User: My starting design is a nanobody against a GSU2403 family nucleotidyltransferase fold protein from Alphaproteobacteria. How does it sit?

Target: AARMVAPDPRWFALQKLWMAAKPERAPQKQPKDRKQGIALLDAVWVAMRHYPLDEAFYETLPAALKPHFELWEANKPQRG

Nanobody: QVKLEESGGGLVQAGRSLRLSCAASEHTFSDYNLGWFRQAPGKERESVAVIAPSSDPTSYADSVKGRFTISRDNAKKTLYLQMNSLKPEDTAVYYCAAKGLFSPRFDSWGQGTQVTVSS

The two are predicted to dock like this:
């Protein structure tokens, strides 16, 4: 079987946001996971442009992750 | 463009609550990120809270976390902001706004509703 390639930072960040929203996640950990996910998406958006955060990527997402992308996209920083 | 109209503002004593509503046009509501923004005199408009179309993920400015709750009712085409434990610093004109996915900015805005919190 193929070896696991290093995680896509876009997927890792969105999974952090998804995990932060789960009711069973410890309340003390939820703000940290949210902060980490947002910070990583912001970093990808600003500095890692070979990982596009565009409509084509969005369309690949499972339904559970799409709302988290949408919220991040609404609040994303400027890049320039 | 989405037509948006805020209501529910007013004068309220510190420590009390208000609930703002924002009515939207029928055809566009459920597909948009929605948000509440506010602008105090002499200050720049700031984001208060944003809610995704699915209603589940929300974000808040640090200054309002734990006190304000954004929600939406897609069947009624209405966005809400429940504001508890109000402080004089919350005094501002509050605006609702909508942003399509991949739009460069929030580009549909209501007229604003004044919230004044007296000590």
């Amino acid at each position: 079987a193929a070896r696991m390639v290093a995680p896509d930072p876009r997927w890792f960040a969105l999974q952090k946001l998804w995990m932060a929203a789960k009711p069973e996640r410890a309340p003390q950990k939820q703000p940290k996971d949210r902060k980490q996910g947002i910070a990583l998406l912001d970093a990808v958006w600003v500095a890692m442009r070979h990982y596009p955060l565009d409509e084509a990527f969005y369309e690949t997402l499972p339904a559970a992750l799409k709302p988290h992308f949408e919220l991040w996209e609404a609040n994303k920083p400027q890049r320039g | 463009q989405v037509k948006l109209e805020e209501s529910g503002g007013g004068l309220v004593q510190a420590g009390r609550s208000l609930r703002l509503s924002c009515a939207a046009s029928e055809h566009t509501f459920s597909d948009y990120n929605l948000g509440w923004f506010r602008q105090a005199p002499g200050k720049e408009r700031e984001s208060v809270a944003v809610i995704a179309p699915s209603s589940d993920p929300t974000s808040y400015a640090d200054s309002v976390k734990g006190r304000f709750t954004i929600s939406r009712d897609n069947a009624k085409k209405t966005l809400y902001l429940q504001m508890n434990s109000l402080k004089p610093e919350d005094t501002a004109v509050y605006y609702c706004a909508a942003k399509g996915l991949f739009s460069p900015r929030f580009d549909s805005w209501g007229q604003g509703t004044q919230v004044t919190v007296s000590s």

Advisor: It lies along the target's helical stretch from P67 to N75. CDR2 covers the target's P67 and L71, CDR1 meets E70, and CDR3 reaches E73, A74 and a patch around Y58 and F69. Numbering is sequential along each chain. All structures and binding effects here are computed, not measured in a laboratory.

User: The first variant swaps the nanobody's V to H at position 50, A to I at 52 and K to W at 99. V50 touches the target's L71 and N75, A52 grazes P67, E70 and L71, and K99 forms a salt bridge with E73. Should these swaps be avoided?

Advisor: As a set, yes: predicted binding drops sharply. No reliable pose emerges, but lost charge pairing and added bulk are plausible causes.

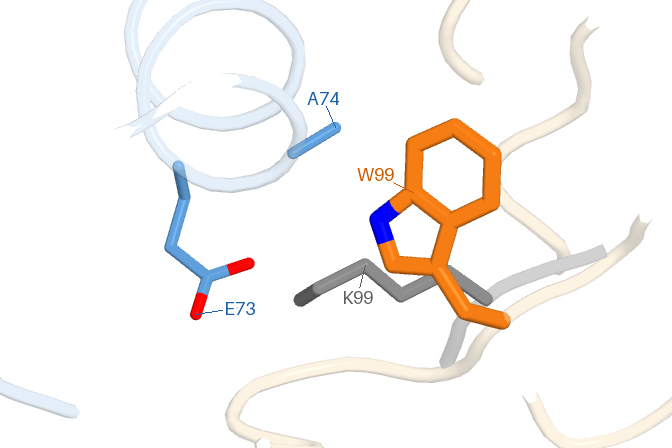
K to W at position 99, overlaid on the starting pose by target E73 and A74, with old side chains gray, new ones orange and target residues blue. These views use one predicted model apiece and draw its polar contacts as dashes; the description keeps to bonds found in a majority of the models.

User: Take L to H at position 101 and F to H at 102. Both original residues rest on the target's Y58 and F69. Does this reduce binding?

Advisor: Yes, greatly, in the prediction. The placement is uncertain, though polar histidines probably suit that aromatic patch poorly.

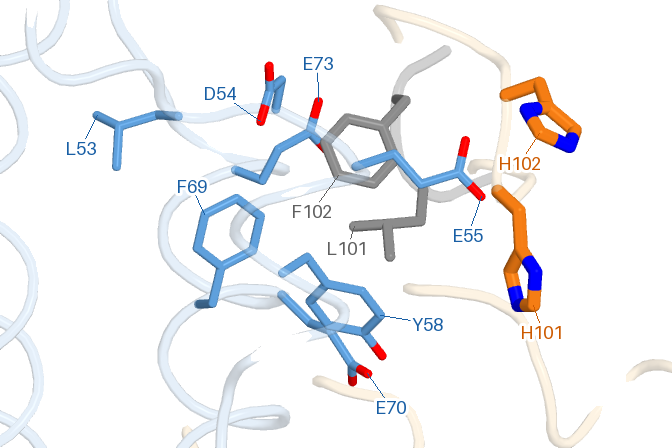
Histidines at 101 and 102, overlaid on the starting pose near target Y58 and F69.

User: What's the binding outcome of P to L at position 53, L to I at 101 and F to L at 106? The old residues touch the target's E70, the aromatic patch and A74, respectively.

Advisor: A predicted reduction, without a dependable pose. All three stay nonpolar, so shape may matter as well as greasiness.

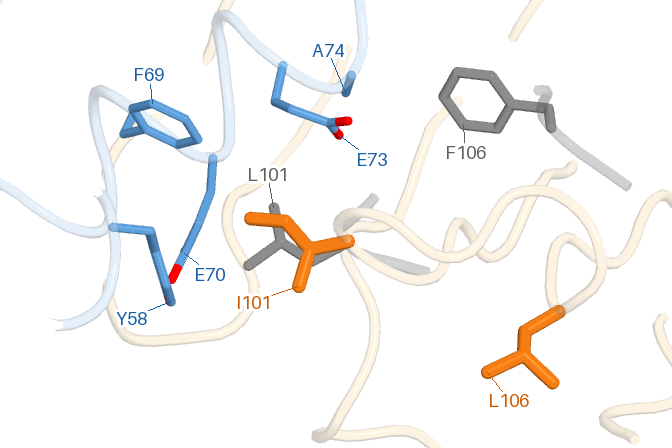
L to I at 101 and F to L at 106, with target Y58, F69 and A74.

User: Should I avoid N to V at position 33, L to N at 101, F to Y at 102 and F to L at 106? N33 hydrogen-bonds to the target's E70 backbone, and the others cover the patch and A74.

Advisor: Together, yes: modelled binding falls steeply. The pose is unresolved, but extra polarity against the patch could contribute.

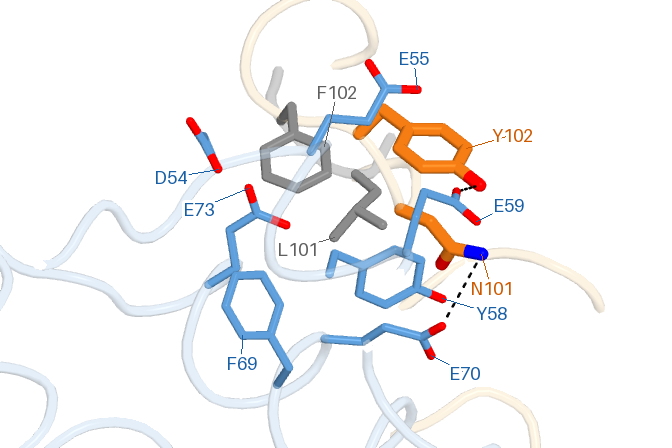
L to N at 101 and F to Y at 102, near target Y58 and F69.

User: Now A to S at position 52, P to A at 57 and G to R at 100. A52 grazes the target, P57 lies on its P67, H68 and L71, and G100 skims E73. Does binding decrease?

Advisor: No, it is predicted to increase, making this the current lead. S52 and the nanobody's D56 settle against the target's P67, A57 keeps proline's contacts, and R100 only brushes E73. A closer CDR2 fit may explain it, though no swap is isolated.

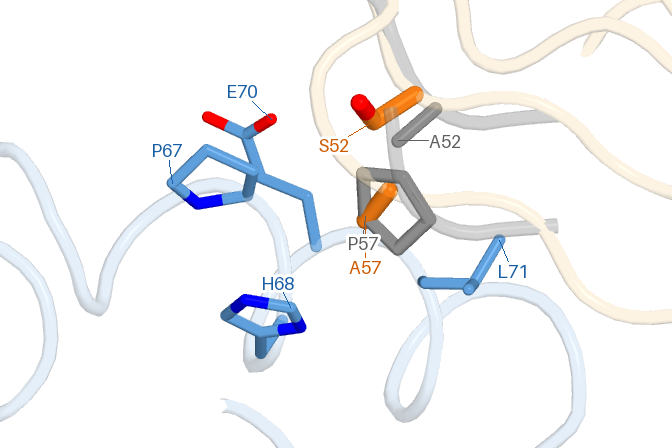
A to S at 52 and P to A at 57, by target P67, H68, E70 and L71.

User: What comes of S to M at position 54 and T to I at 58? S54 skims the target's P67, and T58 its R34 and L71.

Advisor: A large computed reduction. M54 finds no stable partner and I58 still just grazes L71. These small contact changes don't explain the loss.

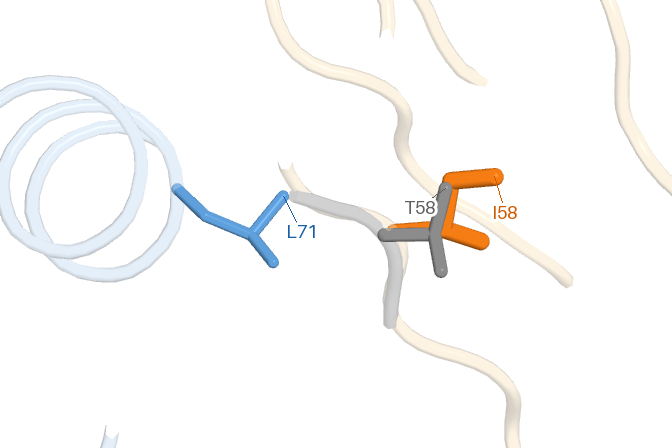
T to I at 58, beside target L71.

User: Should I avoid V to N at position 50, T to S at 58, F to G at 102 and F to L at 106? V50 meets the target's L71, T58 grazes it, and the phenylalanines cover the patch and A74.

Advisor: Yes, the combination is expected to bind far more weakly. There is no trustworthy pose, but glycine removes a whole ring from the patch, a likely cost.

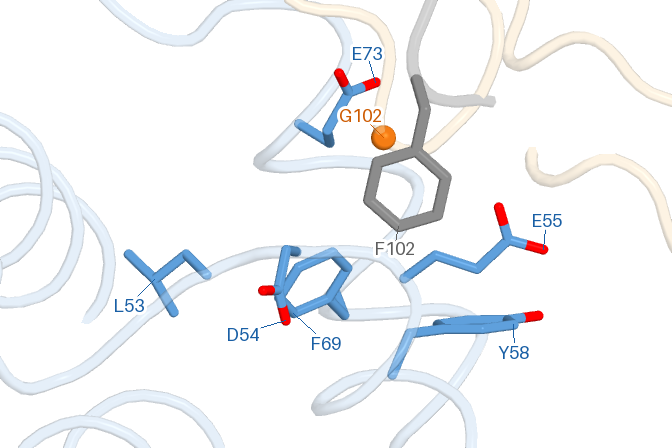
F to G at 102, near target D54, E55, Y58 and F69.

User: Do P to M at position 53 and S to G at 55 reduce binding? P53 leans on the target's E70, while S55 has no lasting contact.

Advisor: No, predicted binding rises greatly, and this becomes the current lead. M53 keeps the contact and adds a backbone hydrogen bond to E70, against which the nanobody's N33 now also rests. Unlike proline, methionine has a backbone NH to donate. G55 remains free of the target but may help the loop bend.

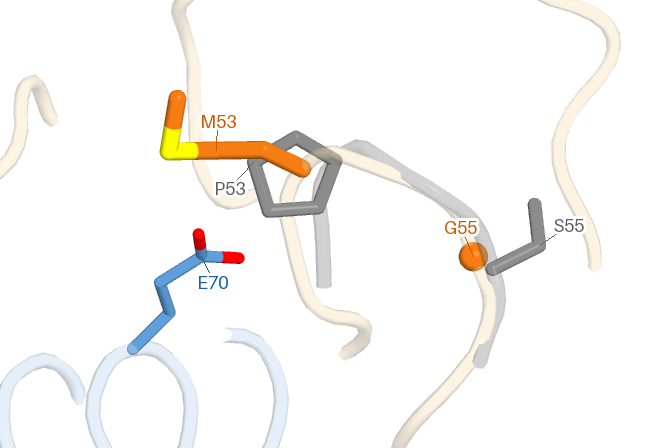
P to M at 53 and S to G at 55, with target E70.

User: What's the outcome of N to Y at position 33 and F to Y at 106? N33 bonds to the target's E70 backbone, and both touch A74.

Advisor: A large predicted reduction. Y33 keeps touching E70 and A74 without the hydrogen bond, while Y106 hardly reaches A74. The larger side chains may fit this stretch of helix poorly.

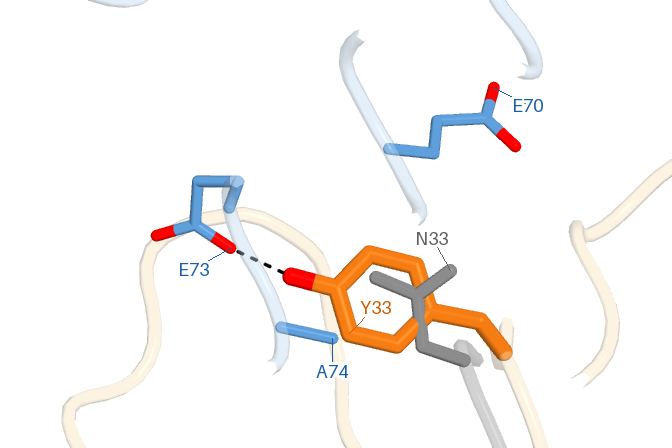
N to Y at 33, by target E70, E73 and A74.

User: Should I avoid V to A at position 50, A to V at 57 and F to Y at 102? V50 and A57 touch the target's L71, and F102 spans D54, E55, Y58, F69 and E73.

Advisor: As a group, yes: computed binding drops sharply. V57 keeps its contacts, but A50 scarcely reaches L71 and Y102 loses Y58. Thinner nonpolar packing is the likely reason.

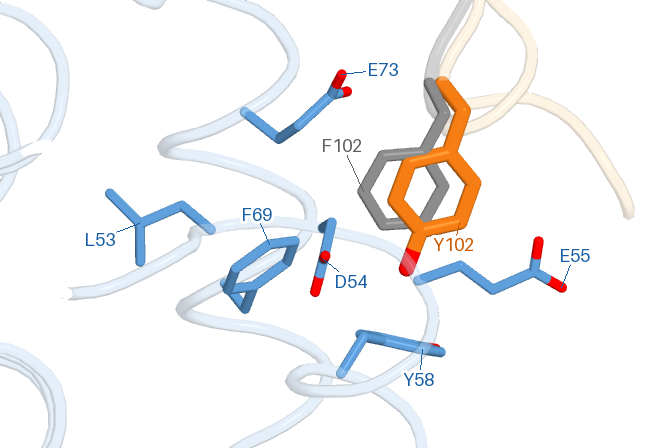
F to Y at 102, near target E55, Y58 and F69.

User: Do R to H at position 100 and F to M at 106 weaken binding? R100 brushes the target's E73, and F106 sits on A74.

Advisor: Yes, substantially, as modelled. H100 still brushes E73, but M106 loses steady contact. Uncovering A74 may hurt, as may losing positive charge near an acidic surface.

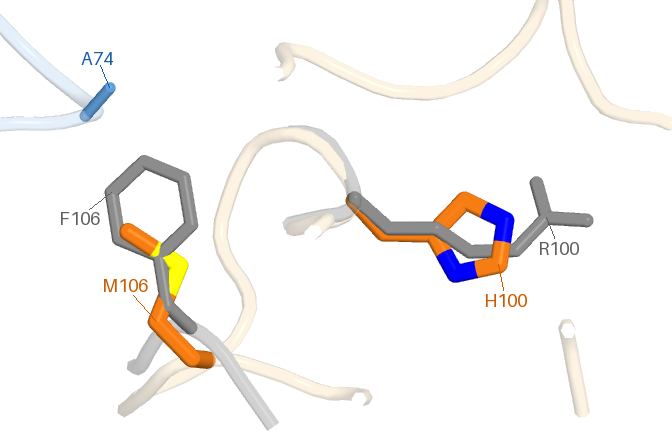
R to H at 100 and F to M at 106, with target A74.

User: What results from L to K at position 101 and F to N at 106? L101 contacts the target's Y58, F69, E70 and E73, and F106 its A74.

Advisor: A steep predicted reduction. K101 gains a salt bridge with E55 but leaves F69, E70 and E73. N106 loses A74, and the nanobody's N33 loses its hydrogen bond. The new charge pair apparently cannot repay those losses.

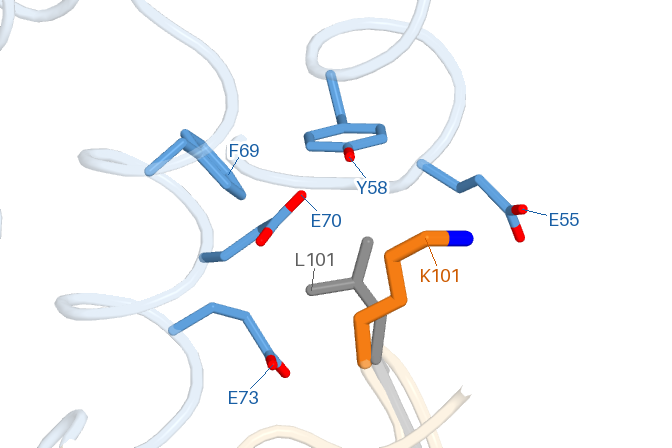
L to K at 101, with target E55, Y58, F69, E70 and E73.

User: Should I avoid R to N at position 100, F to V at 102 and S to V at 103? F102 fills the patch, while its neighbours skim the target's E73.

Advisor: Together, yes: expected binding falls greatly. The pose is unreliable, though valine is probably too short to replace the ring.

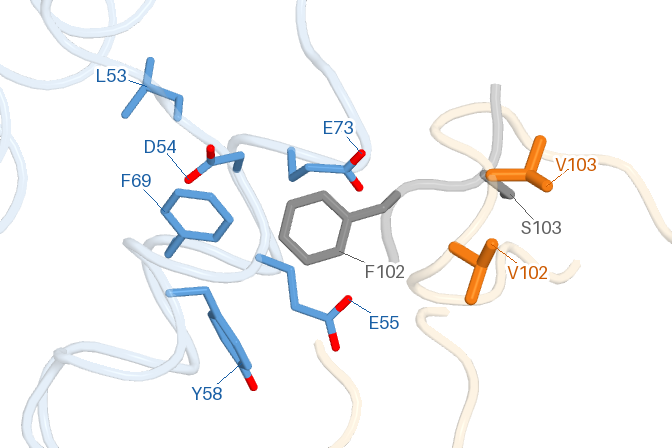
Valines at 102 and 103, overlaid on the current lead's pose near target Y58, F69 and E73.

User: Consider N to L at position 33, S to L at 52, S to T at 54 and L to K at 101. N33 bonds to the target's E70, the serines lie by P67, and L101 covers the patch. Is binding reduced?

Advisor: Yes, in the prediction. L52 touches P67, E70 and L71, but L33 makes only glancing contacts and T54 nothing steady. K101 hydrogen-bonds to Y58 and leaves F69. The nanobody's M53 loses E70, suggesting a shifted fit that new polar contacts elsewhere don't offset.

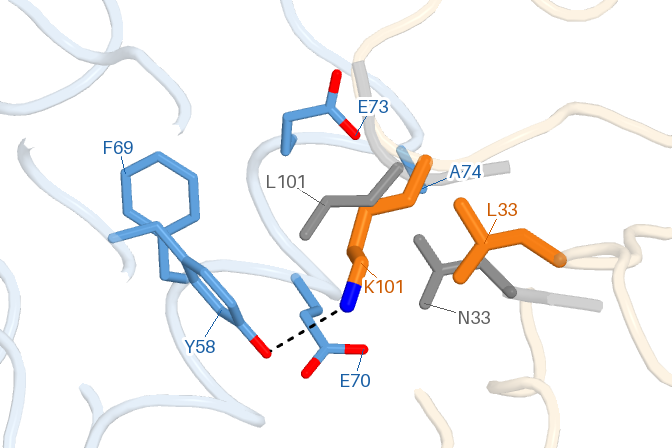
N to L at 33 and L to K at 101, near target Y58, F69, E70 and A74.

User: What's the outcome of D to E at position 31, N to I at 33, S to D at 59 and R to S at 105? N33 bonds to the target's E70, S59 touches L71 and bonds to N75, and the other two have no stable contact.

Advisor: A predicted improvement, giving a new current lead. I33 rests on E70 and A74 without the hydrogen bond, and D59 forms a salt bridge with the target's R34. E31 and S105 stay uninvolved. The charge pair plausibly helps, but the credit cannot be divided.

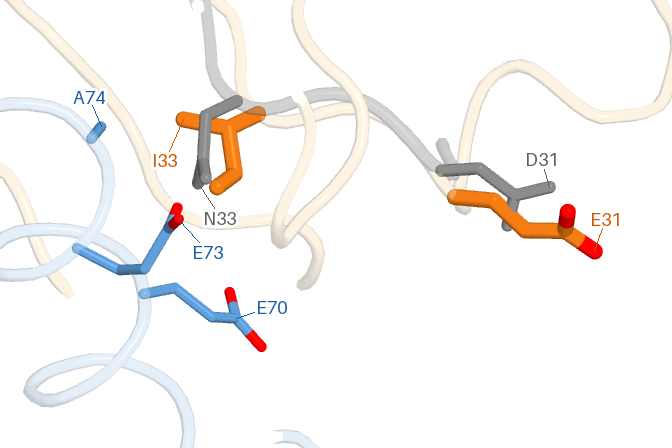
D to E at 31 and N to I at 33, with target E70, E73 and A74.

User: Should I avoid S to R at position 52 and S to R at 54? S52 nestles against the target's P67, E70 and L71, and S54 grazes P67.

Advisor: As a pair, yes: modelled binding drops. R52 makes a salt bridge with E70 and R54 finds no partner. The nanobody's I33 loses E70 and A74, and V50 leaves L71, so the added bulk probably disturbs neighbouring packing.

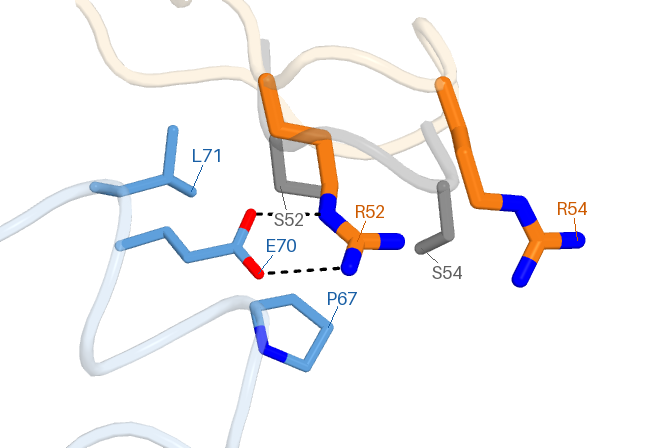
Arginines at 52 and 54, near target P67, E70 and L71.

User: Which design is best overall?

Advisor: The current lead, which has a confidently modelled interface and is predicted to bind far better than the start. It carries E31, I33, S52, M53, G55, A57, D59, R100 and S105.

Final sequence: QVKLEESGGGLVQAGRSLRLSCAASEHTFSEYILGWFRQAPGKERESVAVISMSGDATDYADSVKGRFTISRDNAKKTLYLQMNSLKPEDTAVYYCAAKRLFSPSFDSWGQGTQVTVSS

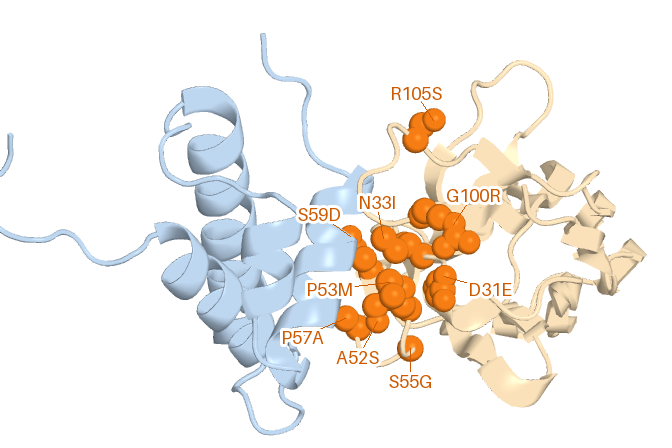
The final complex, with the target pale blue, the nanobody pale orange and changed side chains as orange spheres.

User: What does this target want from a binder?

Advisor: The predictions favor nonpolar cover for its helical face: the nanobody's L101 and F102 on the target's Y58 and F69, F106 on A74, V50 on L71, and I33 on E70 and A74. They favor small residues at 52 and 57 beside the target's P67, and a backbone at 53 that can hydrogen-bond to E70. The favored charge pairs are the nanobody's K99 with E73 and D59 with R34.

Because swaps always come in groups, each preference is an inference. Still, the predictions argue against polar residues at 101, replacing either phenylalanine, bulk at 52, and salt bridges gained at the expense of packing.